Reading the interface between a nanobody and a Vibrionales nucleotide pyrophosphohydrolase

The target is a nucleotide pyrophosphohydrolase from Vibrionales, or possibly one domain of it: MNSVVYIAGSFKHLDKMEAVKAQLMAAGIETLISAPDQSQGIEGCLARICQADVIYILNFGGYVGKSVAMDIGYALGKEKTVYALEAIDDPDITHLIDGTLNPQQLISMLGESQL

The binder is a 123-residue nanobody, which starts as: QVQLVESGGGLVQAGGSLRLSCTASGRGFNINNVAWFRQAPGKERDRVSAIVLVNDDTWYHDSVKGRFTISRDNAKNTVYLQMNSLKPEDTAVYYCAARVFLLSESERIKRYWGQGTQVTVSS

Residues are numbered sequentially along each chain, without an antibody numbering scheme. All structures and binding outcomes here are predictions, with no affinity measurements behind them.

The site on the target takes in strand residues Thr81 and Tyr83, a loop running from Thr94 to Leu101, and a helix bearing Gln105, Met109 and Leu110, with Asp53 and the amino terminus also involved. The nanobody meets it with its three binding loops, CDR1, CDR2 and CDR3, and with framework residue Arg47, which hydrogen-bonds to the backbone of target Ile97. Each design is made from the best design so far and compared with it.

V54A, in CDR2, is predicted to diminish binding sharply. Binder Val54 rests against Gln105 and Met109 on the target helix, whereas the alanine design has no reliable bound arrangement. Alanine lacks valine's branching methyl groups, so it probably leaves this patch of helix uncovered.

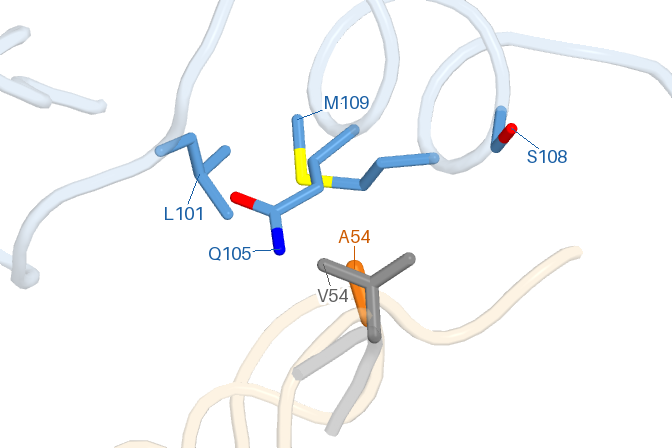
V54A is shown near target Gln105 and Met109, with the old side chain gray, the new one orange and the target's residues blue. Each close-up shows one of several predicted models, with close polar atoms joined by dashes; the description keeps to bonds found in a majority of the models.

With R99L, in CDR3, predicted binding also diminishes greatly. Binder Arg99 forms a salt bridge with target Asp98, hydrogen-bonds to the backbone of Lys80 and lies against Thr81. Leucine has neither charge nor side-chain hydrogen-bond donors, which may be why this design cannot be placed on the target with confidence.

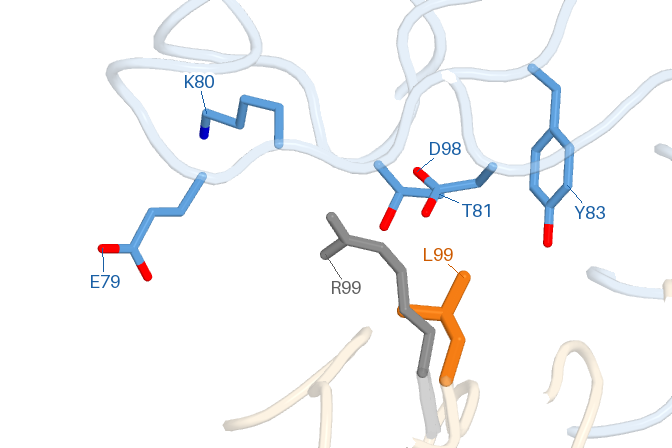
R99L is shown with target Lys80, Thr81 and Asp98.

R111G, further along CDR3, is predicted to diminish binding severely. Binder Arg111 also makes a salt bridge with target Asp98, and the glycine design yields no dependable complex. The lost charge pairing is one possible cause, and the flexibility glycine adds to the loop is another.

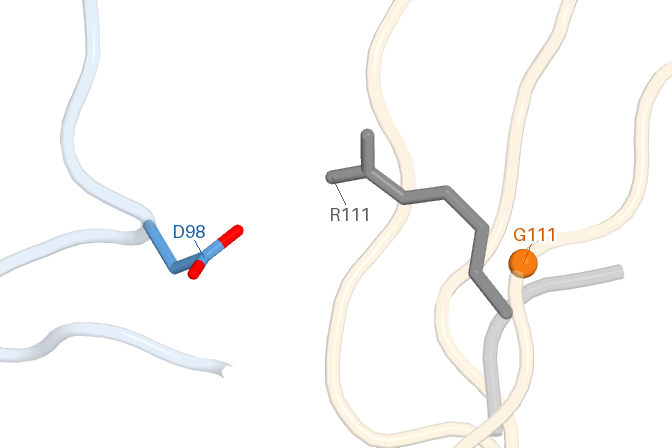
R111G is shown beside target Asp98.

R99F is expected to diminish binding by a wide margin, and it leaves the binder's placement uncertain. Phenylalanine offers bulk and a flat surface, but it cannot take over arginine's bonds to target Asp98 and the Lys80 backbone. Size alone therefore seems insufficient here.

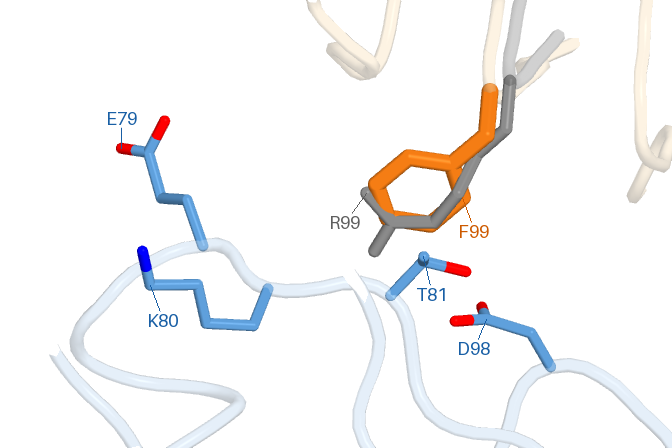
R99F is shown among target Glu79, Lys80, Thr81 and Asp98.

F101Y, in CDR3, is predicted to boost binding. Binder Phe101 only grazes target Ser3 and Leu110. Tyrosine settles against Leu110 and hydrogen-bonds to its backbone. The end of a helix often exposes unpaired backbone groups, so a ring tipped with a hydroxyl plausibly suits this spot. This becomes the best design so far.

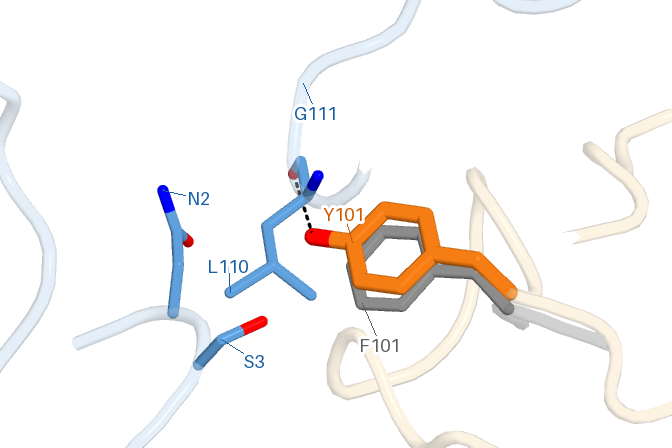
F101Y is shown near target Ser3, Leu110 and Gly111.

R99L, now alongside Tyr101, is predicted to diminish binding steeply. In the best design so far, binder Arg99 hydrogen-bonds to target Thr81 and keeps its salt bridge with Asp98. With leucine, no trustworthy complex emerges, so the tyrosine does not appear to compensate.

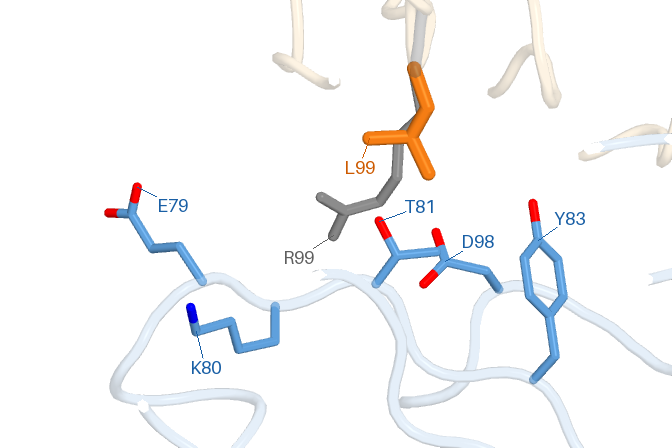
R99L is shown with target Thr81 and Asp98, the variant laid onto the earlier design's pose.

For L53T, in CDR2, the prediction is greatly diminished binding. Binder Leu53 has no consistent contact with the target, yet the threonine design has no reliable placement. The contacts do not explain this, though the leucine may support the loop that presents binder Val54 and Asn55.

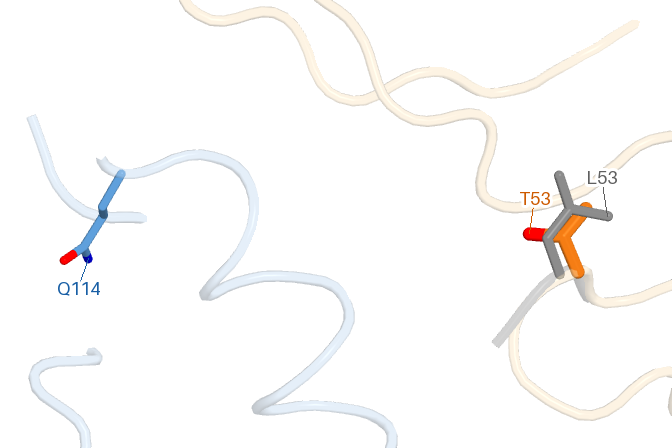
L53T is shown with target Gln114.

N55H, in the same loop, is predicted to diminish binding sharply. Binder Asn55 hydrogen-bonds to the backbone of target Thr100 and to Gln105, against which it also rests. The histidine design gives no convincing complex. Histidine can form hydrogen bonds, but its larger ring probably cannot present them in the same places.

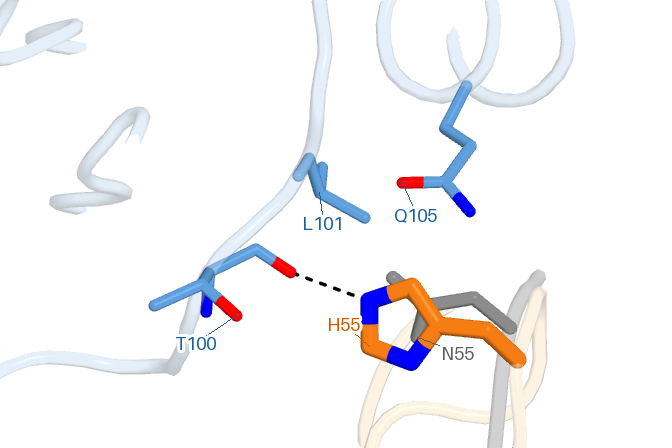
N55H is shown with target Thr100, Leu101 and Gln105.

N55Y likewise diminishes predicted binding heavily, with no dependable bound structure. Tyrosine is bulkier still, and its hydroxyl lies far beyond the reach of asparagine's amide. The space between target Thr100 and Gln105 may be too confined for it.

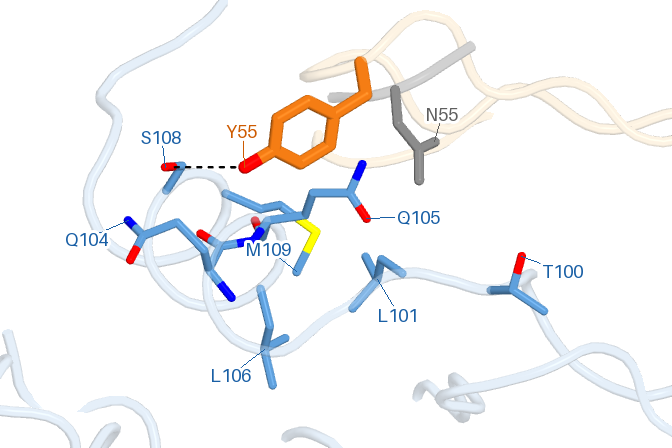
N55Y is shown with target Thr100, Leu101 and the helix bearing Gln105.

D57Q, also in CDR2, is predicted to diminish binding. Binder Asp57 hydrogen-bonds to the backbone and side chain of target Thr100. Glutamine keeps these bonds and adds close contact with the same residue, so the contacts alone do not account for the decline. Its longer, more flexible side chain may be costlier to hold in place.

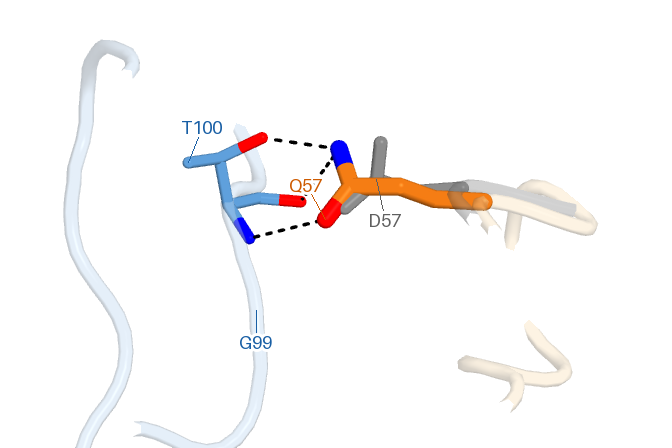
D57Q is shown beside target Gly99 and Thr100.

N32V, in CDR1, is expected to diminish binding greatly. Binder Asn32 lies against target Met109, while the valine design cannot be positioned reliably. A nonpolar residue might seem a natural partner for methionine, but valine is short and branches next to the backbone, so it may reach poorly or distort the loop.

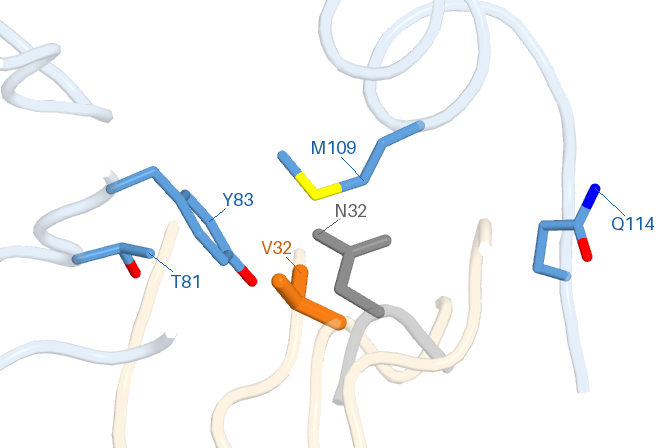
N32V is shown near target Tyr83 and Met109.

D57N is predicted to boost binding. Asparagine keeps the hydrogen bonds to target Thr100, and nearby binder Trp59 gains one to target Thr94. Asparagine matches aspartate's length without its negative charge, which may be unwelcome near target Asp98. Since glutamine is also neutral, length seems to matter as well. The best design so far now carries D57N+F101Y.

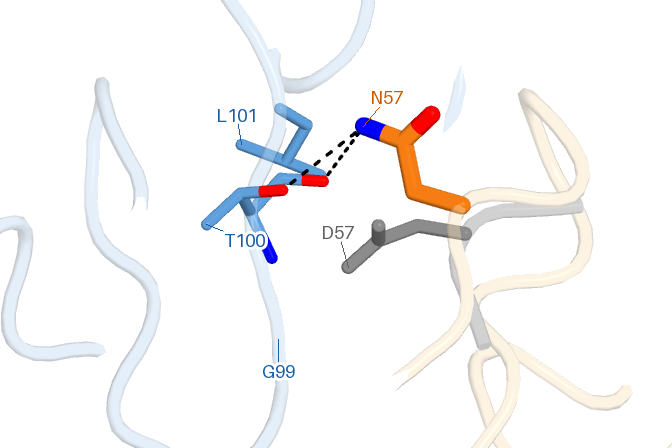
D57N is shown with target Gly99, Thr100 and Leu101.

N55Q brings a large predicted drop in binding. Glutamine preserves the contacts with target Gln105 but loses the hydrogen bond to the Thr100 backbone, and binder Asn57 loses its bond to the Thr100 side chain. One extra methylene apparently puts the amide out of register and disturbs a neighbor too.

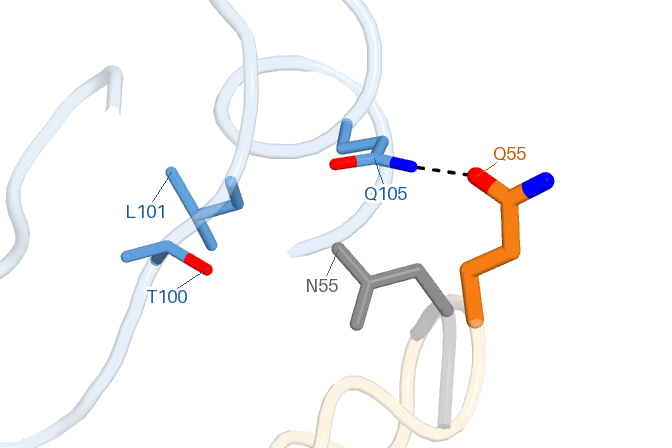
N55Q is shown with target Thr100, Leu101 and Gln105.

I109P, in CDR3, is predicted to diminish binding. In the best design so far, binder Ile109 only brushes target Asp53, Val54, Thr81 and Leu110. Proline sits more firmly against Asp53, but binder Arg99 loses a hydrogen bond to the backbone of target Glu79, and binder Arg108 loses contact with target Asn2. Proline's constrained backbone may reshape the loop at its neighbors' expense.

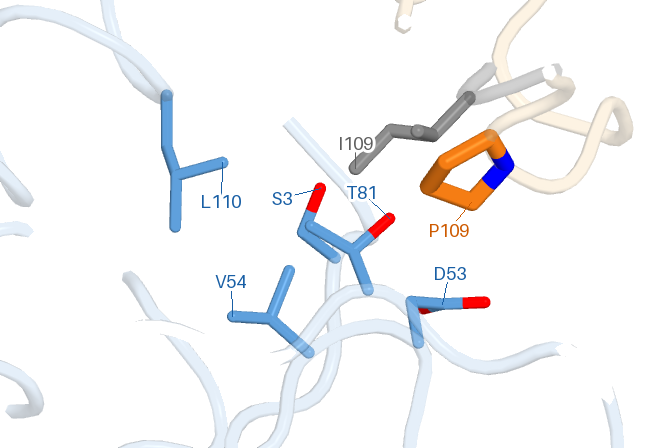
I109P is shown among target Ser3, Asp53, Val54, Thr81 and Leu110.

R99L, made on D57N+F101Y, is predicted to diminish binding severely. Leucine still touches target Asp98, but the salt bridge, the contact with Thr81 and the hydrogen bonds to the Glu79 and Lys80 backbone are gone. Binder Asn33 trades its bond to target Tyr83 for one to the Asp98 backbone. Binder Arg47 lets go of target Ile97, and binder Val52 of target Tyr83. Such scattered changes suggest that Arg99 helps seat the whole nanobody.

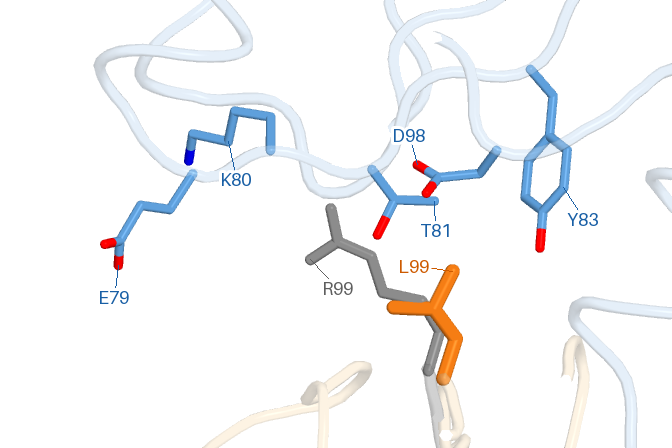
R99L is shown with target Glu79, Lys80, Thr81, Tyr83 and Asp98.

With N32L, a boost in binding is predicted. Leucine lies against target Met109, as asparagine does. Binder Asn33 now nestles against target Tyr83 and binder Tyr101 renews its close contact with target Leu110, although binder Val52 loses touch with Tyr83. Leucine branches at the same carbon as asparagine, unlike valine, so it probably preserves the fit while giving methionine a nonpolar partner. The best design so far becomes N32L+D57N+F101Y.

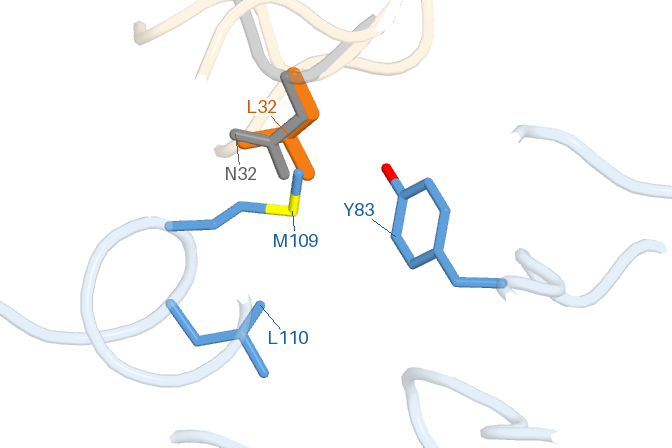
N32L is shown with target Tyr83, Met109 and Leu110.

N57D, which restores the starting residue, is predicted to diminish binding. The hydrogen bonds to target Thr100 persist, but binder Trp59 loses its hydrogen bond and close contact with target Thr94. This mirrors D57N and supports the inference that asparagine helps partly through the neighboring tryptophan.

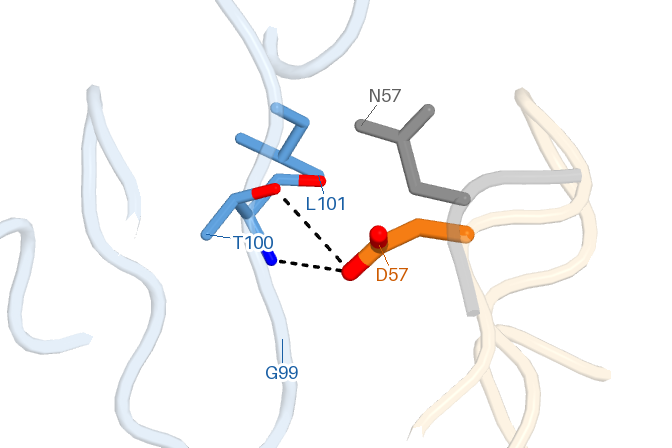
N57D is shown beside target Gly99, Thr100 and Leu101.

L32Q is expected to diminish binding. Glutamine stays against target Met109 and adds a hydrogen bond to Tyr83, but binder Asn33 and Tyr101 lose their snug fits against target Tyr83 and Leu110, respectively. The new bond apparently does not repay the looser packing around this largely nonpolar patch.

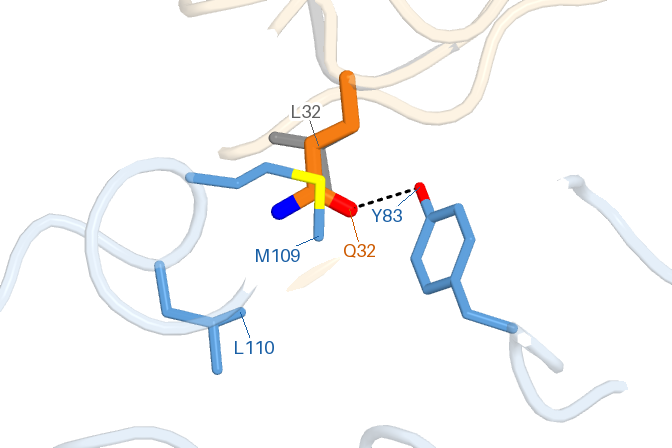
L32Q is shown with target Tyr83, Met109 and Leu110.

The best design overall is N32L+D57N+F101Y. It is predicted to bind far better than the starting nanobody, and its interface is modelled with confidence. Its sequence is: QVQLVESGGGLVQAGGSLRLSCTASGRGFNILNVAWFRQAPGKERDRVSAIVLVNDNTWYHDSVKGRFTISRDNAKNTVYLQMNSLKPEDTAVYYCAARVYLLSESERIKRYWGQGTQVTVSS

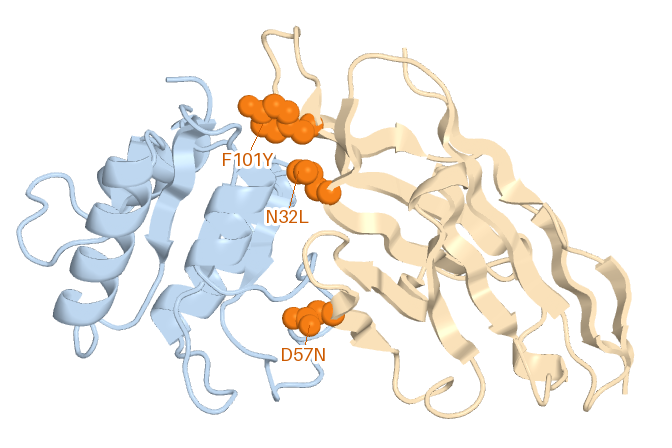
The whole final complex is shown with the target pale blue, the binder pale orange and the side chains changed by N32L+D57N+F101Y as orange spheres.

Against this target, the predictions favor a positive, hydrogen-bonding side chain facing Asp98 and the stretch from Glu79 to Thr81, supplied by binder Arg99. They also favor keeping binder Arg111, although its salt bridge is not among the final contacts. Along the target helix they favor well-fitted hydrophobic surface: binder Leu32 and Val54 against Met109, and binder Tyr101 against Leu110. Around target Thr100 they favor short, neutral amides at binder positions 55 and 57. Binder Asn33, Arg47, Val52, Trp59 and Arg108 also contact the target, but their alternatives are untested.

The predictions disfavor hydrophobic replacements for binder Arg99, larger side chains at position 55, glutamine or aspartate at 57, alanine at 54, and valine or glutamine at 32. They also disfavor changes that may unsettle a binder loop, such as threonine at 53, proline at 109 or glycine at 111. Throughout, an added contact is no assurance of better predicted binding, so each substitution is best judged together with what its neighbors gain or lose.